# A nanobody against a Eucalyptus plastocyanin-like domain

A tryptophan on a β-strand is the landmark of this site, with an arginine two positions along and a patch of small hydrophobic side chains nearby. The target is a plastocyanin-like domain-containing protein from Eucalyptus grandis, possibly a single domain of it, and the binder is a nanobody. Every structure and every effect on binding described here is computed, not measured.

Target sequence: MGFAEPRWVRFSWDVEKMVDPKHVQFIVINGDRTAPTIRAQRGDIIVVQVRDGLGEDLVIVWQGVEKCKGADQPNPAGQVVTHYCLVAKQAGVFSYQAQSKLQRDAGLQGSIVVL

Starting nanobody: QVQLVEYGGGSVQAGGYLRLSCVASGSTFNILLMGWYRQAPGKERELVASIVGETMTYYADSVKGRFTISRDNAKNTVYLQMNSLKPEDTAVYYCAAQLEDDVSQIYWGQGTQVTVSS

Co-folded model of the target and the binder:
């Protein structure tokens, strides 16, 4: 029987908009056009720090994964940073995406893999 | 380096209450996550409650509705209000913290004993 201690798993995302010379708009996370896959183990508390470099509202929807109790909170330093707190209770593959359709279409969507 | 010191442990009868506090000190730091773990004799250490930032909280099912975690950022202190205590809550309670800018390390306190007698 494996020893499983819940642990804090951290991700830090810088979200930026890119526009090429042909006016194709896309979103990168930490400079990568492919949105990252969040990988966690059952029992993890996942904390995603999101720095919004889009200059517009950015809300991420986490599908099928339990959220910690409480609402998003303002960053005390005045920066556009949001922390999301998730609980990896069940093994499986789940998803995340921007609430905005334009932002989703620009690439802000990906997977959560819980082992 | 960050040092954590727990206060408020002790002995109480079942149905009683205790309030633990954990004070963080050391170099200039910004703590993102704080929490309480506990370990009873012969058992694995388990997460009791976590607080992320000021308001995002998580509680183990065994303590929901009885325990409340809170923090005072001005004092770098996390609290655990423990109500309706049961003998099963008997354990050493450890404070834990993780800095915003140091994702590789969890800091731990030395622990404080909580004993609940029937």
């Amino acid at each position: 029987m494996g020893f499983a201690e819940p642990r804090w798993v951290r991700f830090s995302w810088d979200v930026e908009k890119m526009v090429d010379p042909k006016h194709v708009q896309f979103i990168v996370i930490n400079g990568d056009r492919t949105a990252p896959t969040i990988r966690a183990q059952r029992g993890d508390i996942i904390v995603v720090q999101v720095r919004d470099g889009l200059g517009e509202d950015l809300v991420i929807v986490w599908q099928g994964v339990e959220k910690c109790k409480g609402a998003d909170q303002p960053n005390p330093a005045g920066q556009v940073v949001t922390h999301y707190c998730l609980v990896a209770k069940q093994a499986g593959v789940f998803s995340y995406q921007a609430q905005s359709k334009l932002q989703r279409d620009a690439g802000l969507q990906g997977s959560i893999v819980v082992l | 380096q960050v040092q954590l010191v727990e206060y408020g442990g002790g002995s109480v009868q079942a149905g009683g209450y205790l309030r633990l506090s954990c004070v963080a000190s050391g170099s200039t730091f910004n703590i993102l996550l704080m929490g309480w773990y506990r370990q009873a004799p012969g058992k694995e250490r388990e997460l009791v409650a976590s607080i992320v930032g000021e308001t995002m909280t998580y509680y183990a099912d065994s303590v929901k509705g009885r325990f409340t975690i809170s923090r005072d950022n001005a004092k770098n202190t996390v609290y655990l209000q423990m109500n309706s205590l049961k003998p099963e809550d008997t354990a050493v309670y450890y404070c834990a913290a993780q800095l915003e800018d140091d994702v590789s390390q969890i800091y731990w306190g030395q622990g404080t004993q909580v004993t609940v007698s029937s």

Residues are numbered sequentially along each chain, not by an antibody scheme. At the start, the target's Trp8 meets the binder's Leu33, Ser50, Ala96, Gln98 and Ile106, while CDR3 hydrogen-bonds to the target's Arg10. Each design is made from, and compared with, the best one so far, called the template. All substitutions are in the binder.

## CDR2 and the hydrophobic patch

The first design, Y58H, changes a CDR2 tyrosine that rests on the target's Ile45 and Val87. Predicted binding is stronger, and this becomes the template. His58 lies against the same residues, while the binder's Leu47 loses contact with Ile45. A smaller ring may fit this spot more comfortably, though the contacts alone do not explain the gain.

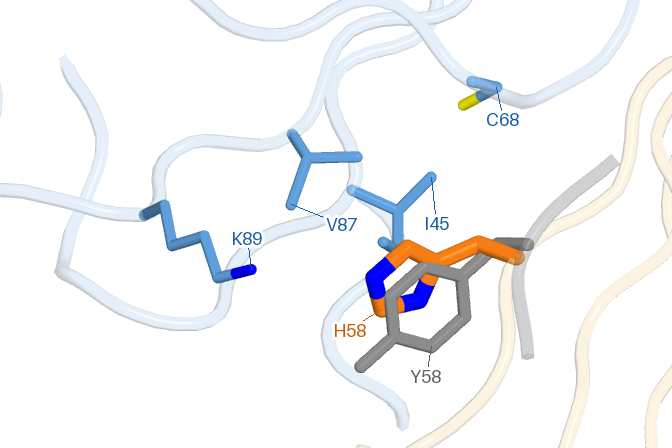
Y58H, with the old side chain in gray, the new one in orange and the target's Ile45, Cys68, Val87 and Lys89 in blue. Throughout, dashed lines are the polar contacts of just the one model drawn; the text goes by what most predictions agree on, which may be fewer bonds.

T55I replaces a threonine that, in the template, only grazes the target's Lys69 and Gly70. The predicted effect is neutral, so Thr55 stays. The isoleucine reaches the target's Gln73, but a hydrocarbon against a polar side chain probably has little to offer.

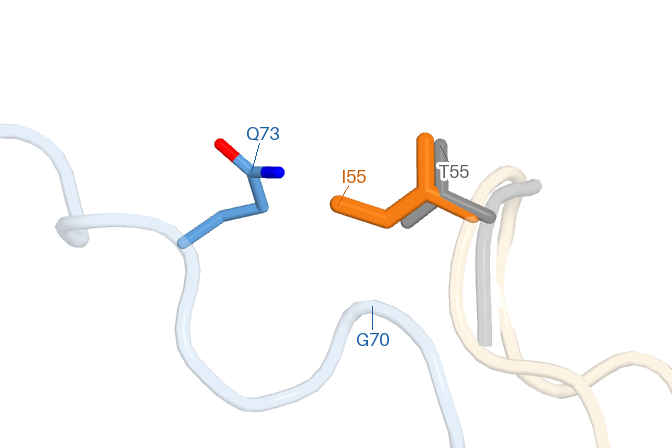
T55I beside the target's Gly70 and Gln73.

T57Q alters a residue whose backbone hydrogen-bonds to the backbone of the target's Lys69. Computed binding is about the same, and the template is unchanged. Gln57 makes the same bond, which needs no side-chain atoms and so plausibly survives the exchange.

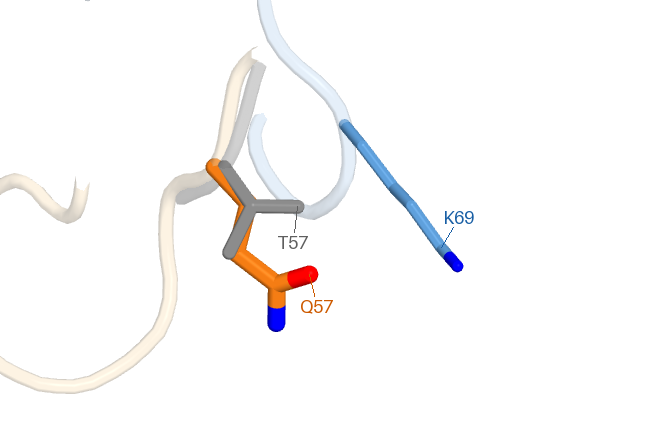
T57Q with the target's Lys69.

## The face around Trp8 and Arg10

L33I+D102P pairs two substitutions. Leu33 in CDR1 sits against the target's Trp8 and Arg10, and Asp102 in CDR3 has no lasting contact. Predicted affinity increases, and both enter the template.

Ile33 keeps the leucine's partners and adds the target's Val47, while Pro102 meets Arg10 and Ser12. The binder's framework residues Tyr37 and Leu47 now also reach Trp8, although its Glu100 loses a hydrogen bond to the target's Gln49 and its Val103 leaves Arg10. Closer enclosure of the tryptophan is a plausible cause, but this design alone cannot divide the credit.

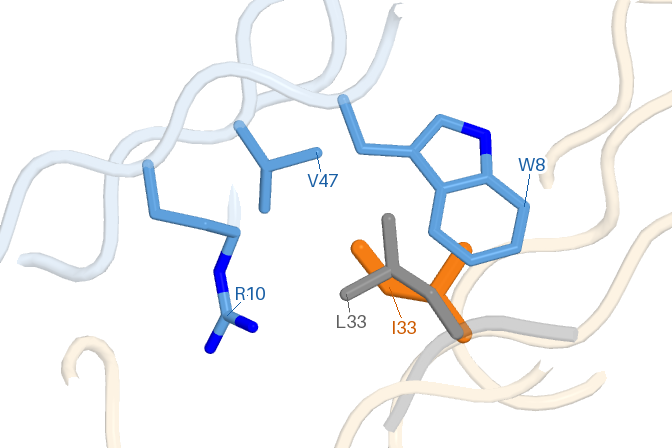
L33I among the target's Trp8, Arg10 and Val47.

S50D puts a carboxylate in place of the CDR2 serine that hydrogen-bonds to the target's Trp8. The predicted effect is strongly negative, and Ser50 is retained. The variant has no reliable binding pose, so its contacts cannot be read. A likely reason is that aspartate, larger and charged, would have to shed water to sit between an indole ring and hydrophobic neighbours.

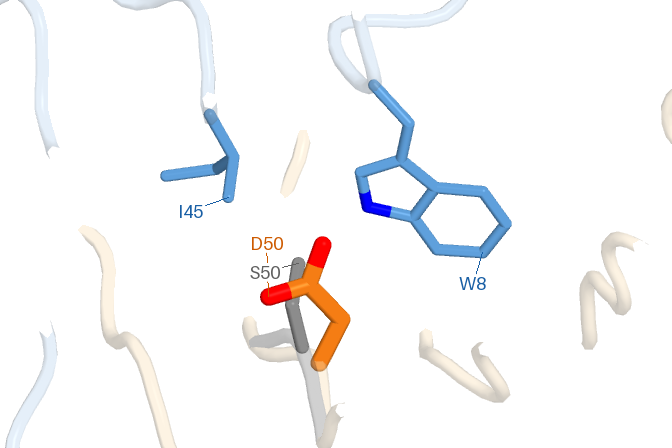
S50D, laid onto the earlier design's pose, with the target's Trp8 and Ile45.

L99D changes a CDR3 leucine that engages the target's Arg10 through a backbone hydrogen bond. Predicted affinity holds level, and Leu99 remains. Asp99 preserves the bond and forms no salt bridge with the arginine, which suggests that this side chain points away from the target.

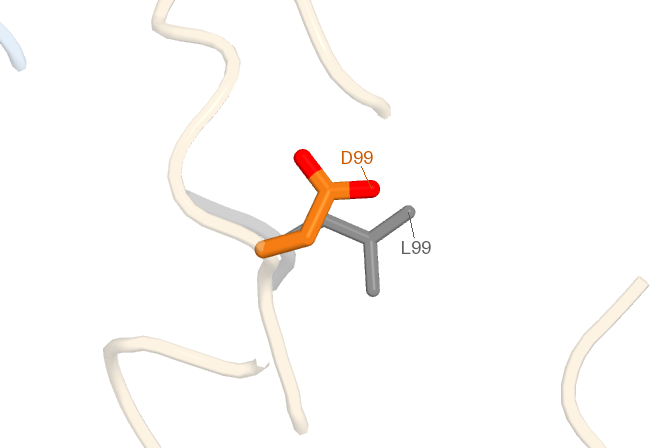
L99D, with no target residue close enough to be drawn.

P102D restores the original aspartate, removing the proline that lies on the target's Arg10 and Ser12. Computed binding hardly moves, and the template keeps Pro102. The aspartate again finds no steady partner. Elsewhere the binder's Val103 returns to Arg10, its Ile33 loses that contact, and its Glu44 meets the target's Phe3. Because this design retains Ile33 without the proline, it points to L33I as the main source of the earlier gain.

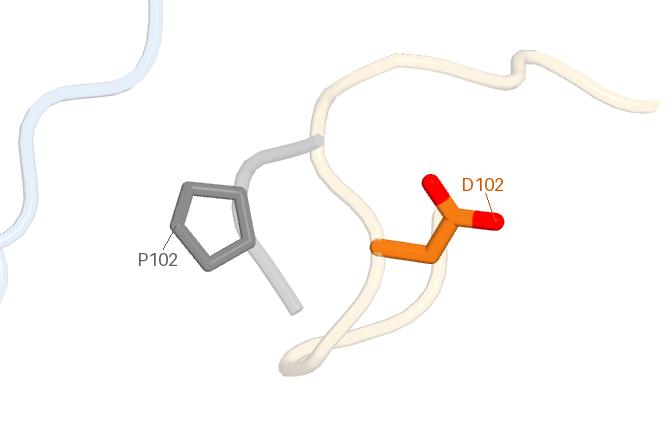
P102D, with the old binder laid onto the new pose and no target residue near enough to be drawn.

I106T shortens a CDR3 isoleucine that leans on the target's Pro6 and Trp8. Computed binding goes up, and Thr106 joins the template. The threonine only brushes Trp8, and the binder's Gln98 stops packing against Arg10, but its Glu100 gains hydrogen bonds to the target's Gln49 and His83. Less bulk near the base of CDR3 may let the loop settle where those bonds can form. If so, the benefit arises some way from the substitution itself.

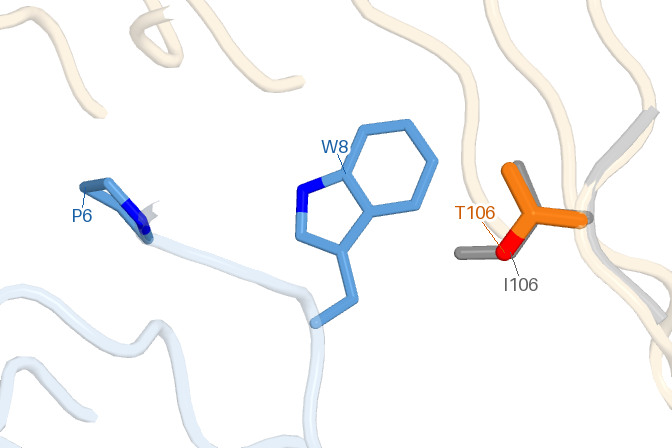
I106T next to the target's Pro6 and Trp8.

I33M exchanges the isoleucine bedded among the target's Trp8, Arg10 and Val47 for a longer, unbranched side chain. Predicted binding is much weaker, so Ile33 stays. Met33 touches the same residues, yet the binder's Leu32 comes away from the target's Gln49 and its Leu47 from Trp8. Taken with the leucine result, this suggests that shape matters more than hydrophobicity alone: compact, β-branched isoleucine seems to let its neighbours close in, whereas methionine may hold them off.

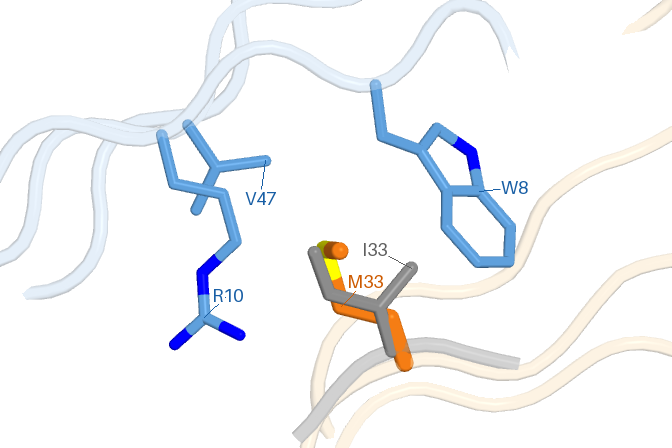
I33M with the target's Trp8, Arg10 and Val47.

## The margins of Trp8 and the Lys69 loop

G35D+T57D introduces aspartates at Gly35, which lightly touches the target's Trp8, and at Thr57, which shares a backbone bond with the target's Lys69. Predicted affinity decreases sharply, and neither is kept. No dependable pose emerges. Position 35 is the more natural suspect, since glycine may leave room that the tryptophan needs and position 57 has already accepted glutamine. Neither aspartate is tested alone, however, so the blame is unsettled.

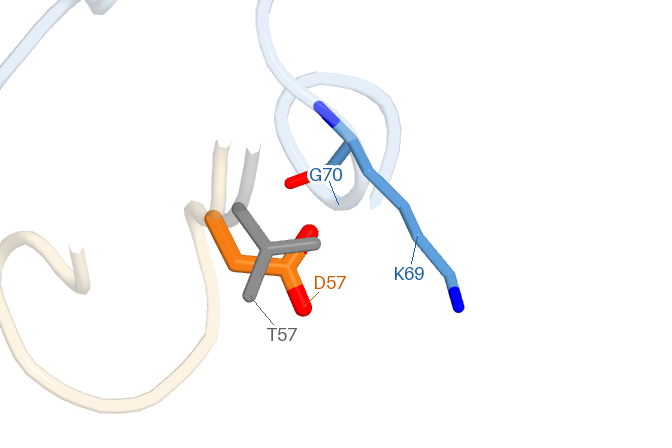
T57D beside the target's Lys69 and Gly70.

A97T+Q105E changes Ala97, at the fringe of the target's Trp8, and Gln105, which makes no consistent contact. The pair is expected neither to help nor to hurt, and the template stands. Thr97 remains marginal and Glu105 finds no partner, as might be expected of side chains facing away from the site. The binder's Glu100 loses a hydrogen bond to Gln49 without evident cost, a caution against resting too much on that bond alone.

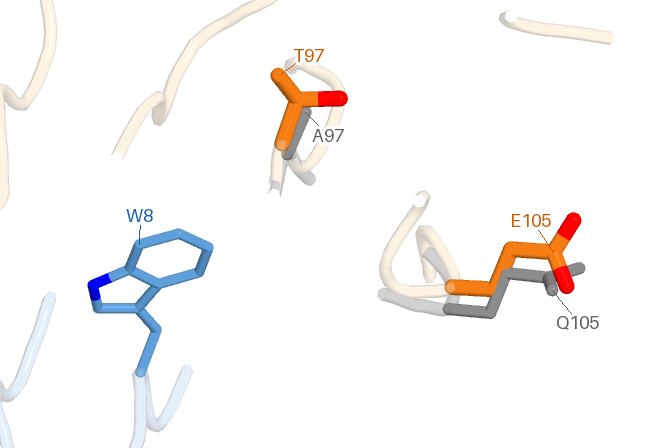
A97T+Q105E, with the target's Trp8.

M34S trims a CDR1 methionine that scarcely meets the target's Trp8. Predicted binding is essentially unchanged, and Met34 is kept. The serine is just as peripheral. This position usually points into a nanobody's core, which could explain why it matters so much less to the interface than neighbouring Ile33.

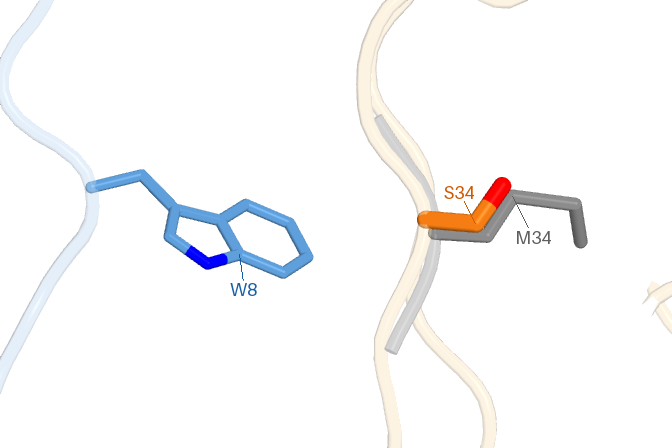
M34S near the target's Trp8.

## The Val87 and Ser12 flanks

H58M replaces the histidine ring on the target's Ile45 and Val87 with a flexible chain. The substitution is expected to hurt, and His58 stays. Met58 contacts the same residues, while the binder's Leu47 regains Ile45 and its Pro102 regains Arg10, so added contacts are no guarantee of improvement. With histidine ahead of both tyrosine and methionine, a compact polar ring may best suit a patch bordered by the target's charged Glu66 and Lys89.

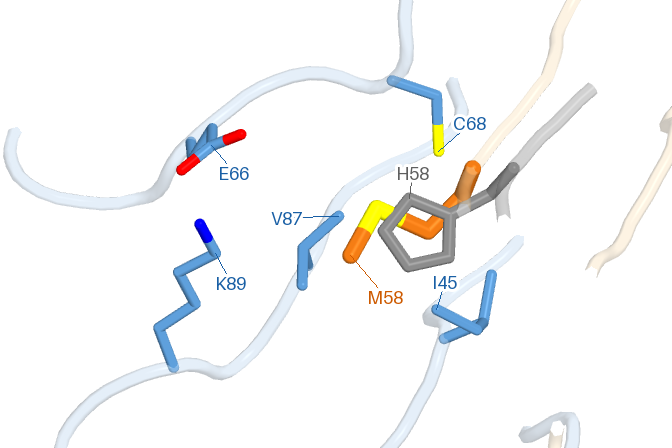
H58M with the target's Ile45, Glu66, Cys68, Val87 and Lys89.

P102W places the largest side chain where proline rests on the target's Ser12. Computed binding goes down, and the design is set aside. Trp102 merely skims the target's Asp14. The binder's Glu100 loses its backbone bonds to Arg10 and Gln49, its Leu32 leaves Gln49, and its Asp101 takes up a backbone bond to Arg10. Since proline and aspartate are both tolerated here, bulk that shifts the loop is the likely problem.

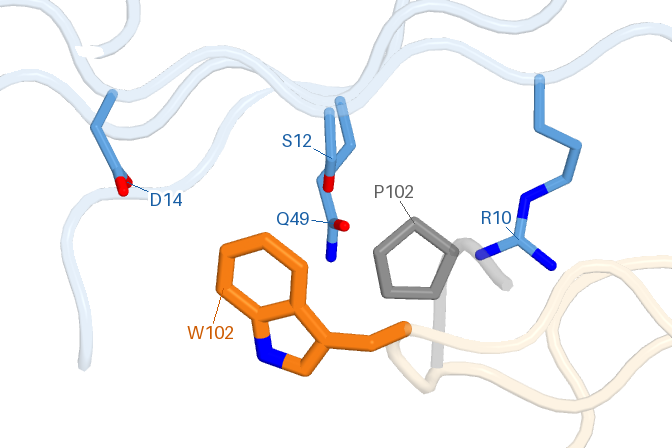
P102W with the target's Arg10, Ser12, Asp14 and Gln49.

## Outward-facing loop positions

N30G removes a CDR1 side chain that has no stable contact with the target. Predicted affinity is little altered, so Asn30 remains. Glycine makes no contact either, and any extra flexibility appears to be harmless.

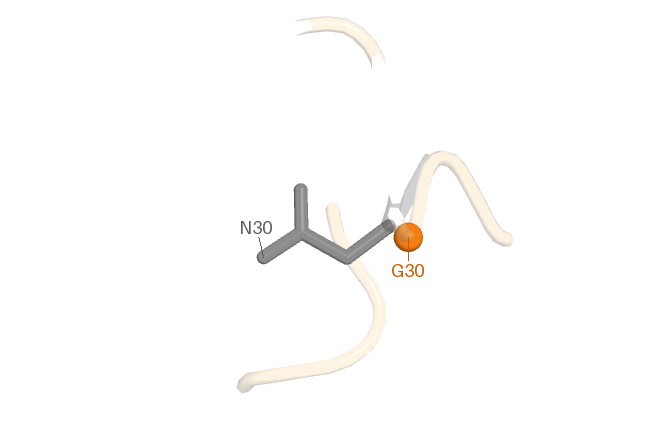
N30G, with no target residue within drawing distance.

E54N neutralises a CDR2 glutamate that also lacks a regular partner. The design is level with the template in predicted binding and is not adopted. Asn54 stays clear of the target, so the charge here probably faces solvent.

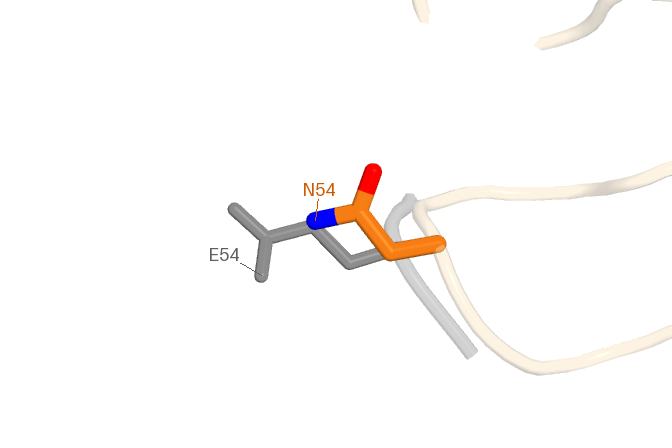
E54N, with no target residue close enough to appear.

L99K puts a positive charge on the residue whose backbone bonds to the target's Arg10. The predicted effect is negligible, and Leu99 stays. The bond persists, and the binder's Pro102 picks up contact with Arg10. Leucine, aspartate and lysine all perform alike, supporting the view that position 99 contributes through its main chain.

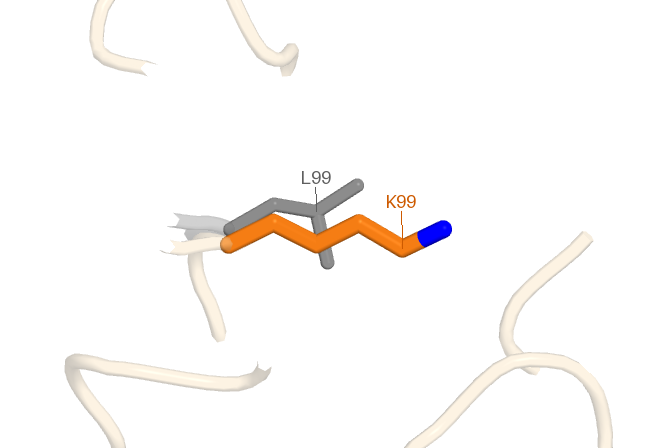
L99K, with no target residue near enough to be shown.

## What the target wants

The best design carries L33I+Y58H+D102P+I106T. Its predicted binding is much stronger than that of the starting nanobody, and its interface is modelled with confidence.

Final nanobody: QVQLVEYGGGSVQAGGYLRLSCVASGSTFNILIMGWYRQAPGKERELVASIVGETMTHYADSVKGRFTISRDNAKNTVYLQMNSLKPEDTAVYYCAAQLEDPVSQTYWGQGTQVTVSS

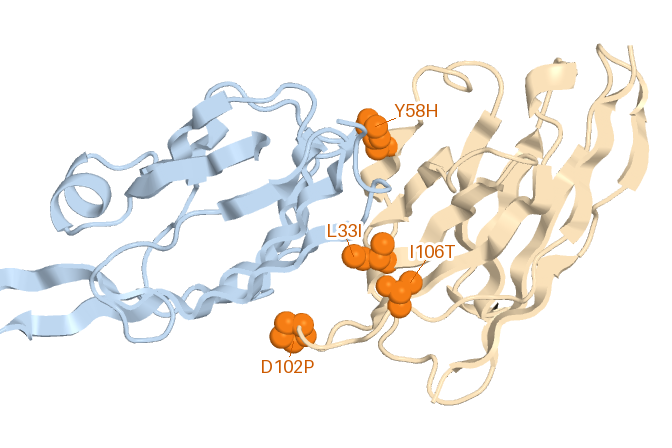
The final complex, with the target in pale blue, the binder in pale orange and the side chains that differ from the start as orange spheres.

The predictions favor a close, uncharged enclosure for the target's Trp8, supplied by the binder's Ile33, Tyr37, Leu47, Ser50, Ala96 and Gln98. Position 33 does best with a β-branched hydrophobe, position 50 with its small hydrogen-bonding serine, and nearby position 106 with threonine rather than isoleucine.

On the adjoining patch, they favor histidine at binder position 58 over the target's Ile45 and Val87. The binder's Val52 and Met56 cover the target's Val47, His83 and Cys85, and its Asp61 forms a salt bridge with Lys89, though these positions are untested. Backbone bonds secure the edges, from binder position 57 to Lys69 and from positions 99 and 100 to Arg10, with the binder's Glu100 also reaching Gln49 and His83.

Binder positions 30, 34, 54, 55, 97, 99 and 105 tolerate the substitutions tried but show no predicted gain. The changes to avoid, by these predictions, are aspartate at 50, the aspartate pair at 35 and 57, methionine at 33 or 58, and a bulky side chain at 102.